# Fitting a nanobody to taurine–pyruvate aminotransferase

This site on bacterial taurine–pyruvate aminotransferase poses a problem of mixed chemistry. Its helices place alanine and leucine beside glutamate and arginine, while an adjoining strand offers backbone hydrogen bonds. A binder must cover nonpolar surface without stranding polar groups away from water or a partner.

Target sequence: MACAVALANIQIIQSQNLVGHVHDDVGPYLAEAYALLGEHPLVGAAETCGLMGALLLVQDKAKLTPFDAAVGIGMVCRGHCFANGLIMRAVGNRMIIAPPLVITRRQIDEMVALIRRCLDLTLADVRRNGWDR

Starting nanobody sequence: QVQLQESGGGLVQAGGSLRLSCAASGNTSSINVMGWYRQAPGKEREFVAGINRGRLTEYADSVKGRFTISRDNAKNTVYLQMNSLKPEDTAVYYCAVRVASGRVVYYPSAYWGQGTQVTVSS

Predicted starting complex, target first:
């Protein structure tokens, strides 16, 4: 059973040229979208590899000052993401999102809009609780 | 190195319009985000608008619906159309560009222009 499912997945990847789709189209598109997300006040750095994206959340962008670990800023942001239908992994002060290989440019636009909304909600929490001092 | 040349600032009455331009030259192949920041006297520099190579845009809340950013990738030039100007928009406007390096697509550092003054009189 498991081997047959794995072979079917490999065949789909090859027949739909998903490596080319990611490498030549949606990967570069995601990278450019993440670069623009970097202008958000909470973002201190952005990295992408293929369709994996990571945003480092910082207290102070100029100095790259981290939030106190007790704040749990990644988990605060993850809570907003889940409430808005965005699956996100928090690793310390980073938020990590890996959309499916079949994602389209339009779906990337929608995902990025959700990310920015969640960052806005997280920033509101930061300001209300005084975590940006 | 990237060199930035800004133009289009000036004095305008409230409700008026201005269009800022910024042309990038030098090592421009790695530019991924171009944008505008502004700094009023006694205030910190603040983000106004940004645009990536694919022409996705981001705006500060204070300018949404009034300002439009655009870019010409062939000329490495970014524009800011500023409509319905208010005295609160008075500031030095700075062009900024950011470059990508490998997997890192954003760091806070940028190349900056010298700035152009925008003054909105009531």
């Amino acid at each position: 059973m498991a081997c047959a499912v794995a072979l079917a997945n490999i065949q789909i990847i090859q027949s739909q040229n998903l490596v080319g789709h990611v490498h030549d189209d949606v990967g570069p598109y995601l990278a450019e979208a993440y670069a623009l997300l970097g202008e958000h006040p909470l973002v201190g750095a952005a990295e992408t590899c293929g369709l994996m994206g990571a945003l480092l959340l910082v207290q102070d962008k100029a100095k790259l000052t981290p939030f106190d670990a007790a704040v749990g800023i990644g988990m605060v942001c993850r809570g907003h993401c889940f409430a808005n239908g965005l699956i996100m992994r928090a690793v310390g002060n980073r938020m990590i999102i890996a959309p499916p290989l079949v994602i389209t440019r339009r779906q990337i636009d929608e995902m990025v809009a959700l990310i920015r909304r969640c960052l806005d909600l997280t920033l509101a929490d930061v300001r209300r609780n005084g975590w940006d001092r | 190195q990237v060199q930035l040349q800004e133009s289009g600032g000036g004095l305008v009455q409230a409700g008026g319009s201005l269009r800022l331009s910024c042309a990038a030259s030098g090592n421009t192949s790695s530019i991924n985000v171009m944008g505008w920041y502004r700094q009023a006297p006694g205030k910190e520099r603040e983000f106004v608008a940004g645009i990536n190579r694919g022409r996705l845009t981001e705006y500060a809340d204070s300018v949404k619906g009034r300002f439009t950013i655009s870019r010409d990738n062939a000329k490495n030039t970014v524009y800011l159309q500023m409509n319905s100007l208010k005295p609160e928009d008075t500031a030095v406007y700075y062009c900024a560009v950011r470059v990508a390096s490998g997997r890192v697509v954003y760091y806070p550092s940028a190349y900056w222009g010298q700035g152009t003054q925008v003054t909105v009189s009531s």

All structures and binding effects described here are computed, not measured. Residues are numbered sequentially along each chain, not by an antibody scheme. Each design modifies the current lead, the best nanobody so far, whose binding loops are called CDR1, CDR2 and CDR3.

## 1. Positions 56 and 103

With the starting nanobody as the baseline, changing leucine 56 to lysine and arginine 103 to phenylalanine greatly lowers predicted affinity. Originally, Leu56 in CDR2 rests against target Tyr29 and Ala33, while Arg103 in CDR3 touches target Cys49 and pairs its backbone with target Thr48.

The variant has no reliable binding pose. A charge on the nonpolar helical patch is a plausible cause, but the two substitutions cannot be separated. Neither is kept.

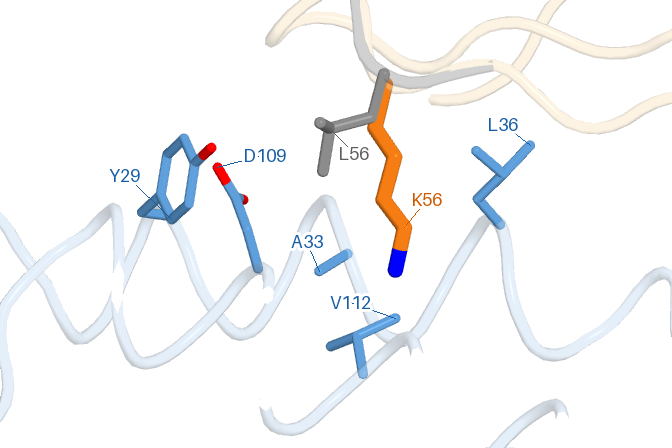
Leucine 56 to lysine is laid onto the earlier pose near target Tyr29, Ala33 and Leu36, with the old side chain gray, the new one orange and target residues blue. The close-ups each come from a single predicted structure, whose polar contacts are dashed; some don't hold up in repeat predictions, and the text doesn't count them.

## 2. Position 51

Within the binder, changing isoleucine 51 to serine leaves predicted affinity about the same. Both side chains only graze target Leu36, which may explain why a small polar residue is tolerated. Binder Val33 gains contact with target Glu39, and binder Tyr107 with target Ala35, without evident benefit. The starting nanobody remains the current lead.

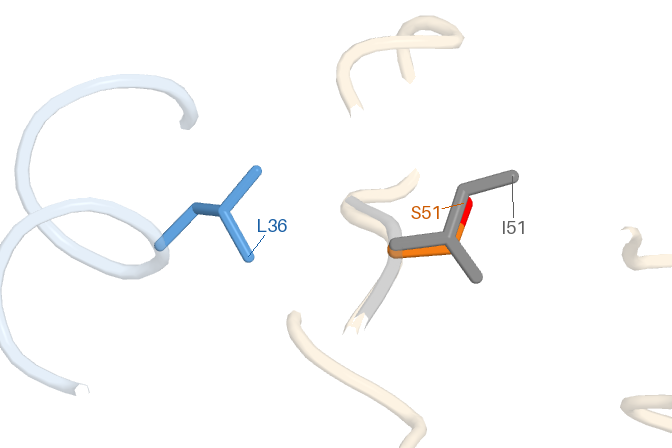
Isoleucine 51 to serine is shown beside target Leu36.

## 3. Positions 52 and 107

The design combining asparagine 52 to valine with tyrosine 107 to phenylalanine is a predicted improvement on the current lead. Asn52 hydrogen-bonds to the backbone of target Glu32. Valine gives up that bond but lies against both Glu32 and Leu36 of the target, offering the leucine a nonpolar partner.

Tyr107 touches only target Ala45, whereas Phe107 also reaches target Ala35, Gly38, Val43, Ala46 and Lys61 and pairs its backbone with target Gly44. This comparison alone cannot apportion the gain. Both substitutions are carried forward.

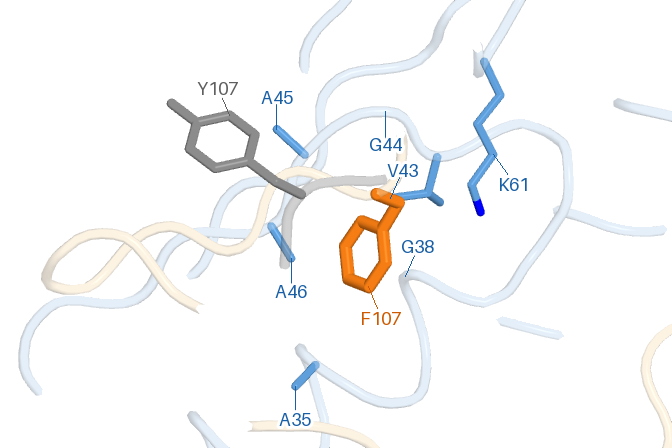
Tyrosine 107 to phenylalanine is shown among target Ala35, Gly38, Val43 through Ala46, and Lys61.

## 4. Position 33

Modelling valine 33 to leucine suggests poorer binding to the target. Val33 in CDR1 sits against target Ala35. The longer leucine instead meets target Leu36 and Glu39, and binder Arg98 loses its packing against that glutamate. The extra bulk may therefore displace a useful neighbor. Valine stays.

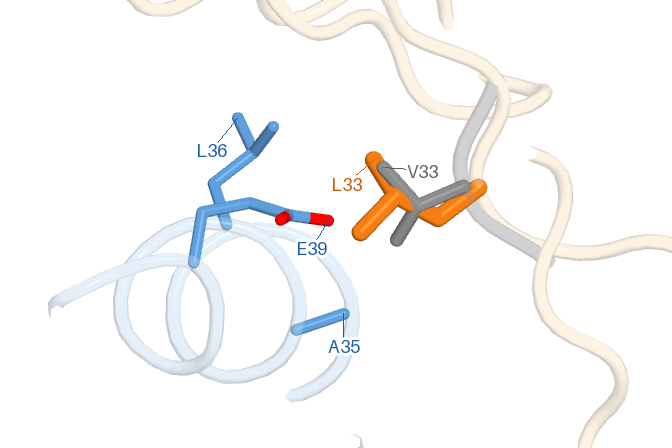
Valine 33 to leucine is shown with target Ala35, Leu36 and Glu39.

## 5. Positions 51 and 56

Pairing isoleucine 51 to valine with leucine 56 to histidine merits a look, because it is predicted to impair binding severely. In the current lead, Ile51 scarcely reaches target Leu36, while Leu56 covers target Tyr29, Glu32 and Ala33.

No dependable pose emerges for the variant. Since position 51 tolerates serine in design 2, suspicion falls on the polar histidine ring, although it is not tested alone. Both substitutions are dropped.

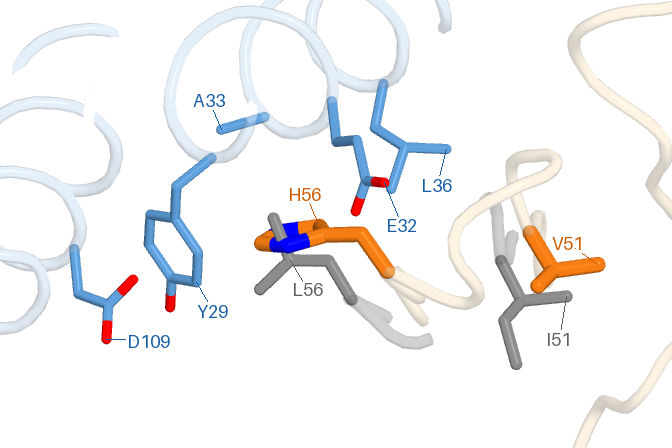
Isoleucine 51 to valine and leucine 56 to histidine are shown near target Tyr29, Glu32, Ala33 and Leu36.

## 6. Positions 51 and 56

With isoleucine 51 to phenylalanine and leucine 56 to methionine, the variant is expected to be a far worse binder than the current lead. It cannot be placed confidently on the target, so its contacts are unknown. Phenylalanine might crowd CDR2 from within, or flexible methionine might fit the target helix less snugly than branched leucine. Preserving nonpolar character is apparently insufficient, and neither change is kept.

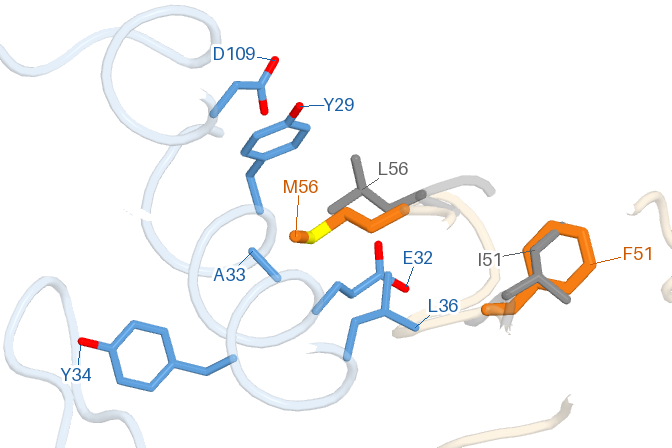
Isoleucine 51 to phenylalanine and leucine 56 to methionine are laid onto the earlier pose near target Tyr29, Ala33 and Leu36.

## 7. Position 98

Against the current lead, arginine 98 to glutamine sharply lowers predicted affinity. Arg98 in CDR3 lies along target Glu39 and forms a salt bridge with it. Glutamine can donate hydrogen bonds, but it is shorter and uncharged, and the variant has no trustworthy pose. As the only substitution, it suggests that this charge pair anchors the interface. Arginine is retained.

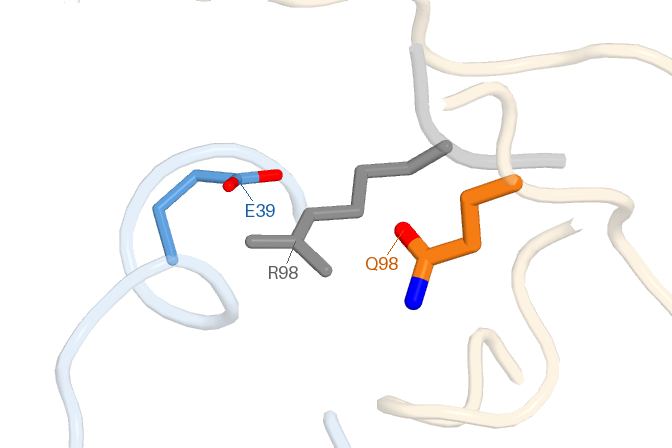
Arginine 98 to glutamine is shown beside target Glu39.

## 8. Position 50

Within CDR2, changing glycine 50 to aspartate greatly decreases computed affinity. Gly50 just brushes target Leu36, and no convincing pose is found with aspartate. There may be little room for a side chain here, particularly an acidic one near the target's nonpolar Leu36 and like-charged Glu39. Glycine stays.

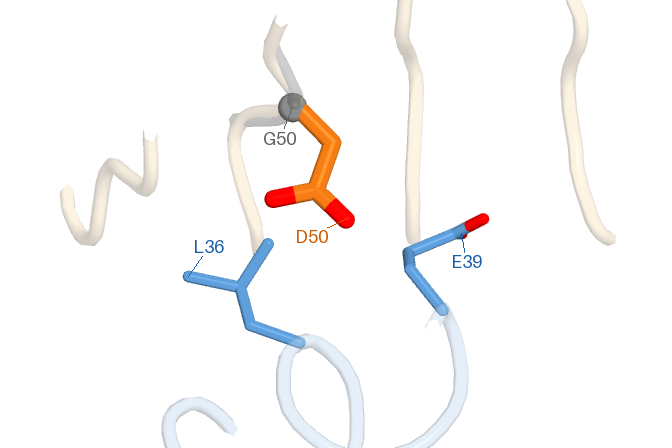
Glycine 50 to aspartate is laid onto the earlier pose beside target Leu36 and Glu39.

## 9. Positions 52 and 103

The design combining valine 52 to tyrosine with arginine 103 to asparagine is a large predicted regression. In the current lead, Val52 fits against target Glu32 and Leu36, and Arg103 leans on target Glu47.

The variant's placement is uncertain. Tyrosine may be too large for the valine's space, and asparagine removes a positive charge near a glutamate. Either could matter, and neither is adopted.

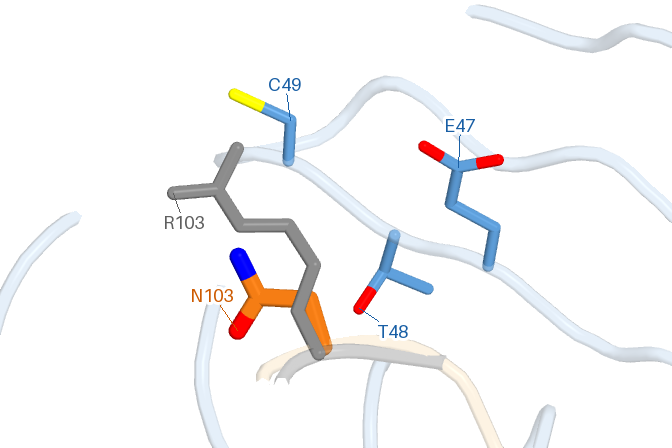
Arginine 103 to asparagine is shown with target Glu47, Thr48 and Cys49.

## 10. Position 106

Modelling tyrosine 106 to methionine suggests poorer binding. Tyr106 contacts target Ala45, and methionine keeps that contact while adding target Leu64. Binder Arg103 also gains target Thr48, but binder Phe107 loses target Ala35. The aromatic ring may help hold CDR3 in a shape that seats its neighbor. Tyr106 remains.

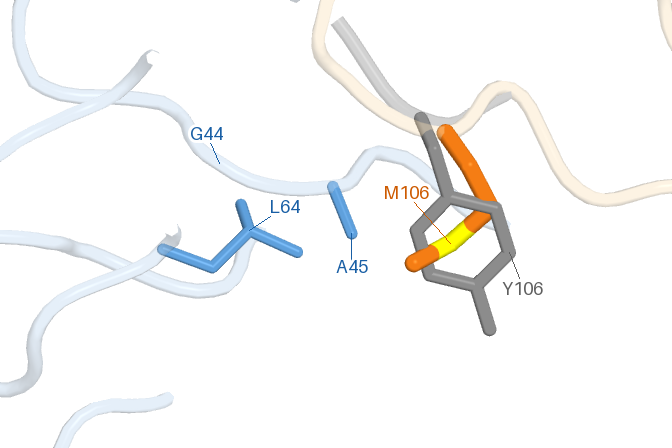
Tyrosine 106 to methionine is shown with target Gly44, Ala45 and Leu64.

## 11. Position 107

Phenylalanine 107 to tyrosine merits a look, because it is predicted to improve binding. The ring stays between the target's helix and strand, and the backbone bond to target Gly44 persists. Packing against target Ala35 gives way to a hydrogen bond with its backbone, and the residue now also touches target Glu39. The restored hydroxyl probably helps by finding a polar partner.

This becomes the current lead. It differs from the start only by Val52, which supports a benefit from that valine in design 3.

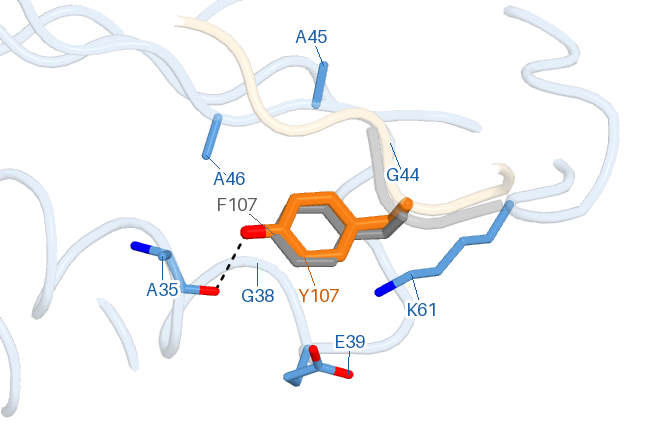
Phenylalanine 107 to tyrosine is shown among target Ala35, Gly38, Glu39, Gly44 and Lys61.

## 12. Position 58

The glutamate 58 to methionine variant is expected to be a better binder than the current lead. Glu58 touches target Leu36 and forms a salt bridge with target Arg116. Methionine loses the bridge but packs against both residues and target Glu39, while the backbone of binder Tyr59 gains a hydrogen bond to target Arg116.

A neutral chain plausibly covers the leucine better and avoids repulsion from target Glu39, which could outweigh a salt bridge. Met58 is carried forward.

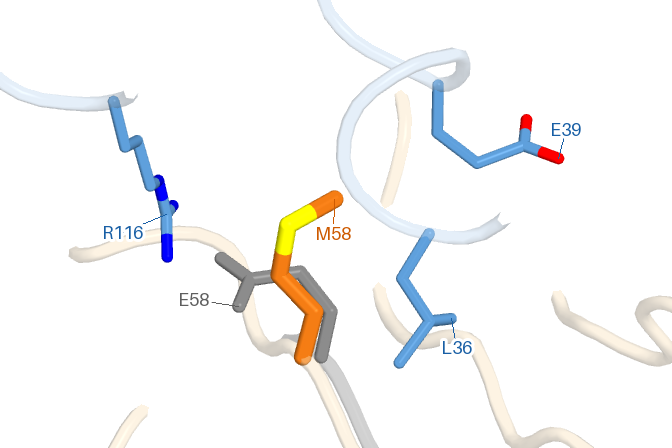
Glutamate 58 to methionine is shown with target Leu36, Glu39 and Arg116.

## 13. Position 56

With the current lead as the baseline, leucine 56 to phenylalanine lowers predicted affinity. The ring keeps leucine's contacts with target Tyr29, Ala33 and Leu36 and adds target Glu32. Other contacts appear, including a salt bridge from binder Glu44 to target Arg127.

However, the backbone of binder Arg53 loses its hydrogen bond to target Glu32. The larger ring may shift CDR2 at a cost the added contacts do not repay. Leucine stays.

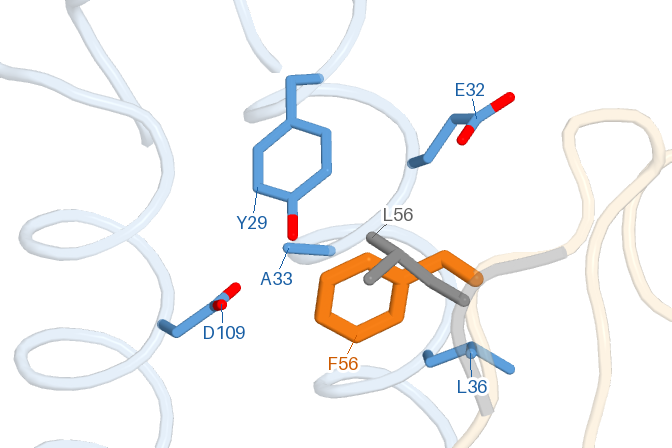
Leucine 56 to phenylalanine is shown against target Tyr29, Glu32, Ala33 and Leu36.

## 14. Positions 52 and 58

Within the binder, changing valine 52 to lysine and methionine 58 to tyrosine greatly decreases predicted affinity. Both original residues cover target Leu36, and replacing them leaves no reliable pose. Lysine might seem suited to nearby target Glu32, but burying its charge could be costly, as could fitting a rigid ring in place of methionine. Their effects are not separated, and both are discarded.

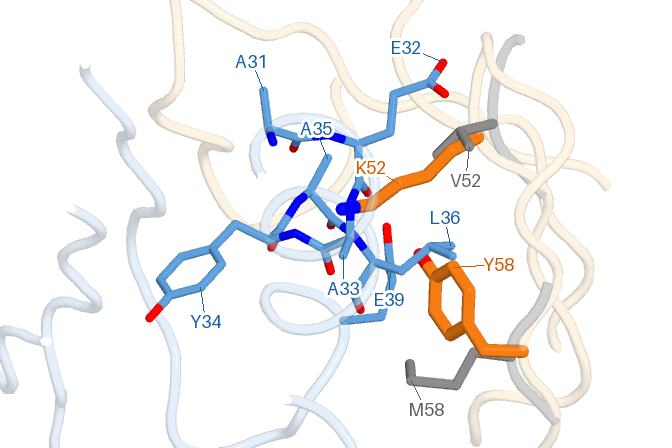
Valine 52 to lysine and methionine 58 to tyrosine are laid onto the earlier pose near target Glu32, Leu36 and Glu39.

## 15. Positions 103 and 105

Modelling arginine 103 to glycine with valine 105 to threonine suggests roughly unchanged binding. Arg103 touches target Cys49, whereas glycine only skims target Ala46, Glu47 and Thr48. Threonine, branched like valine, preserves the backbone hydrogen bonding with target Ala46. This stretch appears to depend more on backbone pairing than on the arginine side chain. The current lead is kept.

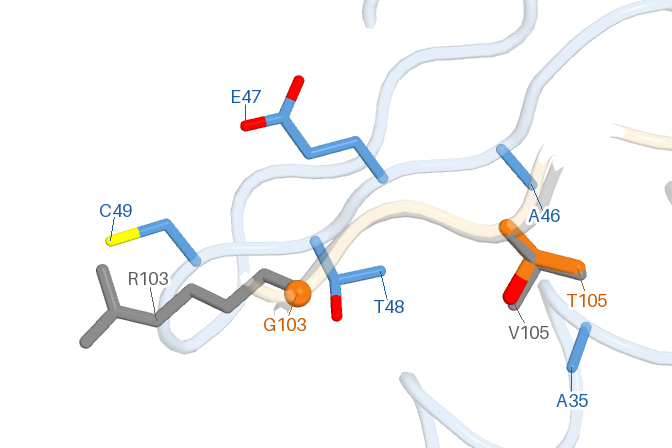
Arginine 103 to glycine and valine 105 to threonine are shown with target Ala35 and Ala46 through Cys49.

## 16. Positions 105 and 106

Pairing valine 105 to aspartate with tyrosine 106 to isoleucine is a large predicted regression from the current lead. Asp105 loses the backbone pairing with target Ala46 and makes no lasting contact. Ile106 leaves target Ala45 and only grazes target Gly44.

The disturbance spreads: binder Tyr107 loses its hydrogen bond to target Ala35 and its contact with target Glu39, and binder Arg53 loses its backbone bond to target Glu32. Aspartate's charge and poor fit to strand geometry may contribute, as may the missing ring. Neither substitution is kept.

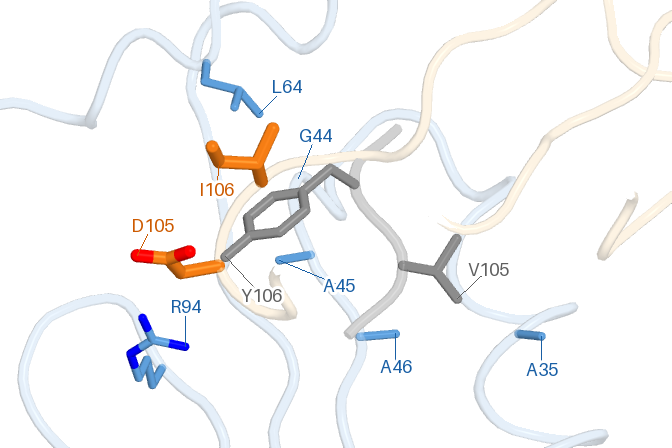
Valine 105 to aspartate and tyrosine 106 to isoleucine are shown near target Ala35, Gly44, Ala45 and Ala46.

## 17. Position 51

Isoleucine 51 to glutamate merits a look, because it is predicted to impair binding. Either residue hardly meets target Leu36, so the effect is probably indirect. Binder Arg55 gains a salt bridge to target Glu32, but binder Arg53 and Gly54 lose their backbone hydrogen bonds to it. Unlike small, neutral serine, glutamate may distort CDR2. Isoleucine stays.

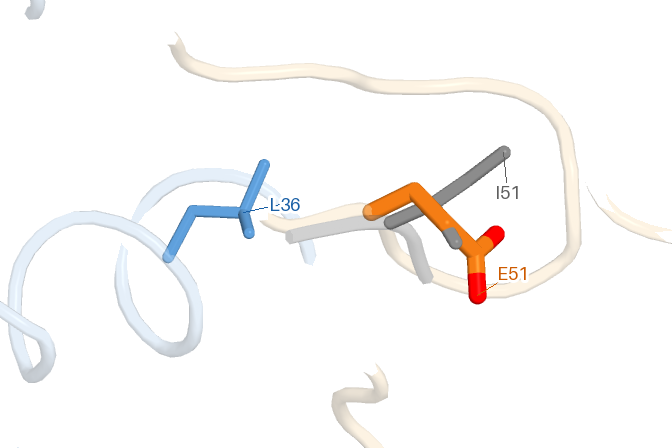
Isoleucine 51 to glutamate is shown beside target Leu36.

## What the target asks of a binder

The best overall is design 12, which carries asparagine 52 to valine and glutamate 58 to methionine. It is predicted to bind far better than the start, with a confidently modelled interface.

Final sequence: QVQLQESGGGLVQAGGSLRLSCAASGNTSSINVMGWYRQAPGKEREFVAGIVRGRLTMYADSVKGRFTISRDNAKNTVYLQMNSLKPEDTAVYYCAVRVASGRVVYYPSAYWGQGTQVTVSS

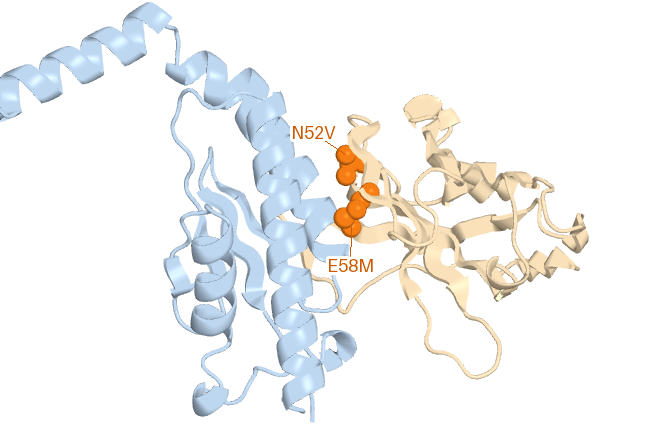
The final complex shows the target in pale blue and the binder in pale orange, with the substituted Val52 and Met58 side chains as orange spheres.

The predictions favor moderately sized nonpolar side chains around target Leu36, supplied by binder Val52, Leu56 and Met58. They also favor specific polar partners: binder Arg98 for target Glu39, and the backbones of binder Arg53 and Gly54 for target Glu32. In CDR3, they favor valine or threonine at 105 for pairing with the target strand, tyrosine at 106, and Tyr107 spanning strand and helix.

They argue against extra bulk at binder positions 33 and 56, acidic residues at 50, 51 and 58, and loss of the positive charge at 98. Large or charged residues at 52 and aspartate at 105 are also suspect, though tested only in pairs. Across these models, added contacts tend to count for less than keeping both loops seated with their backbone hydrogen bonds intact.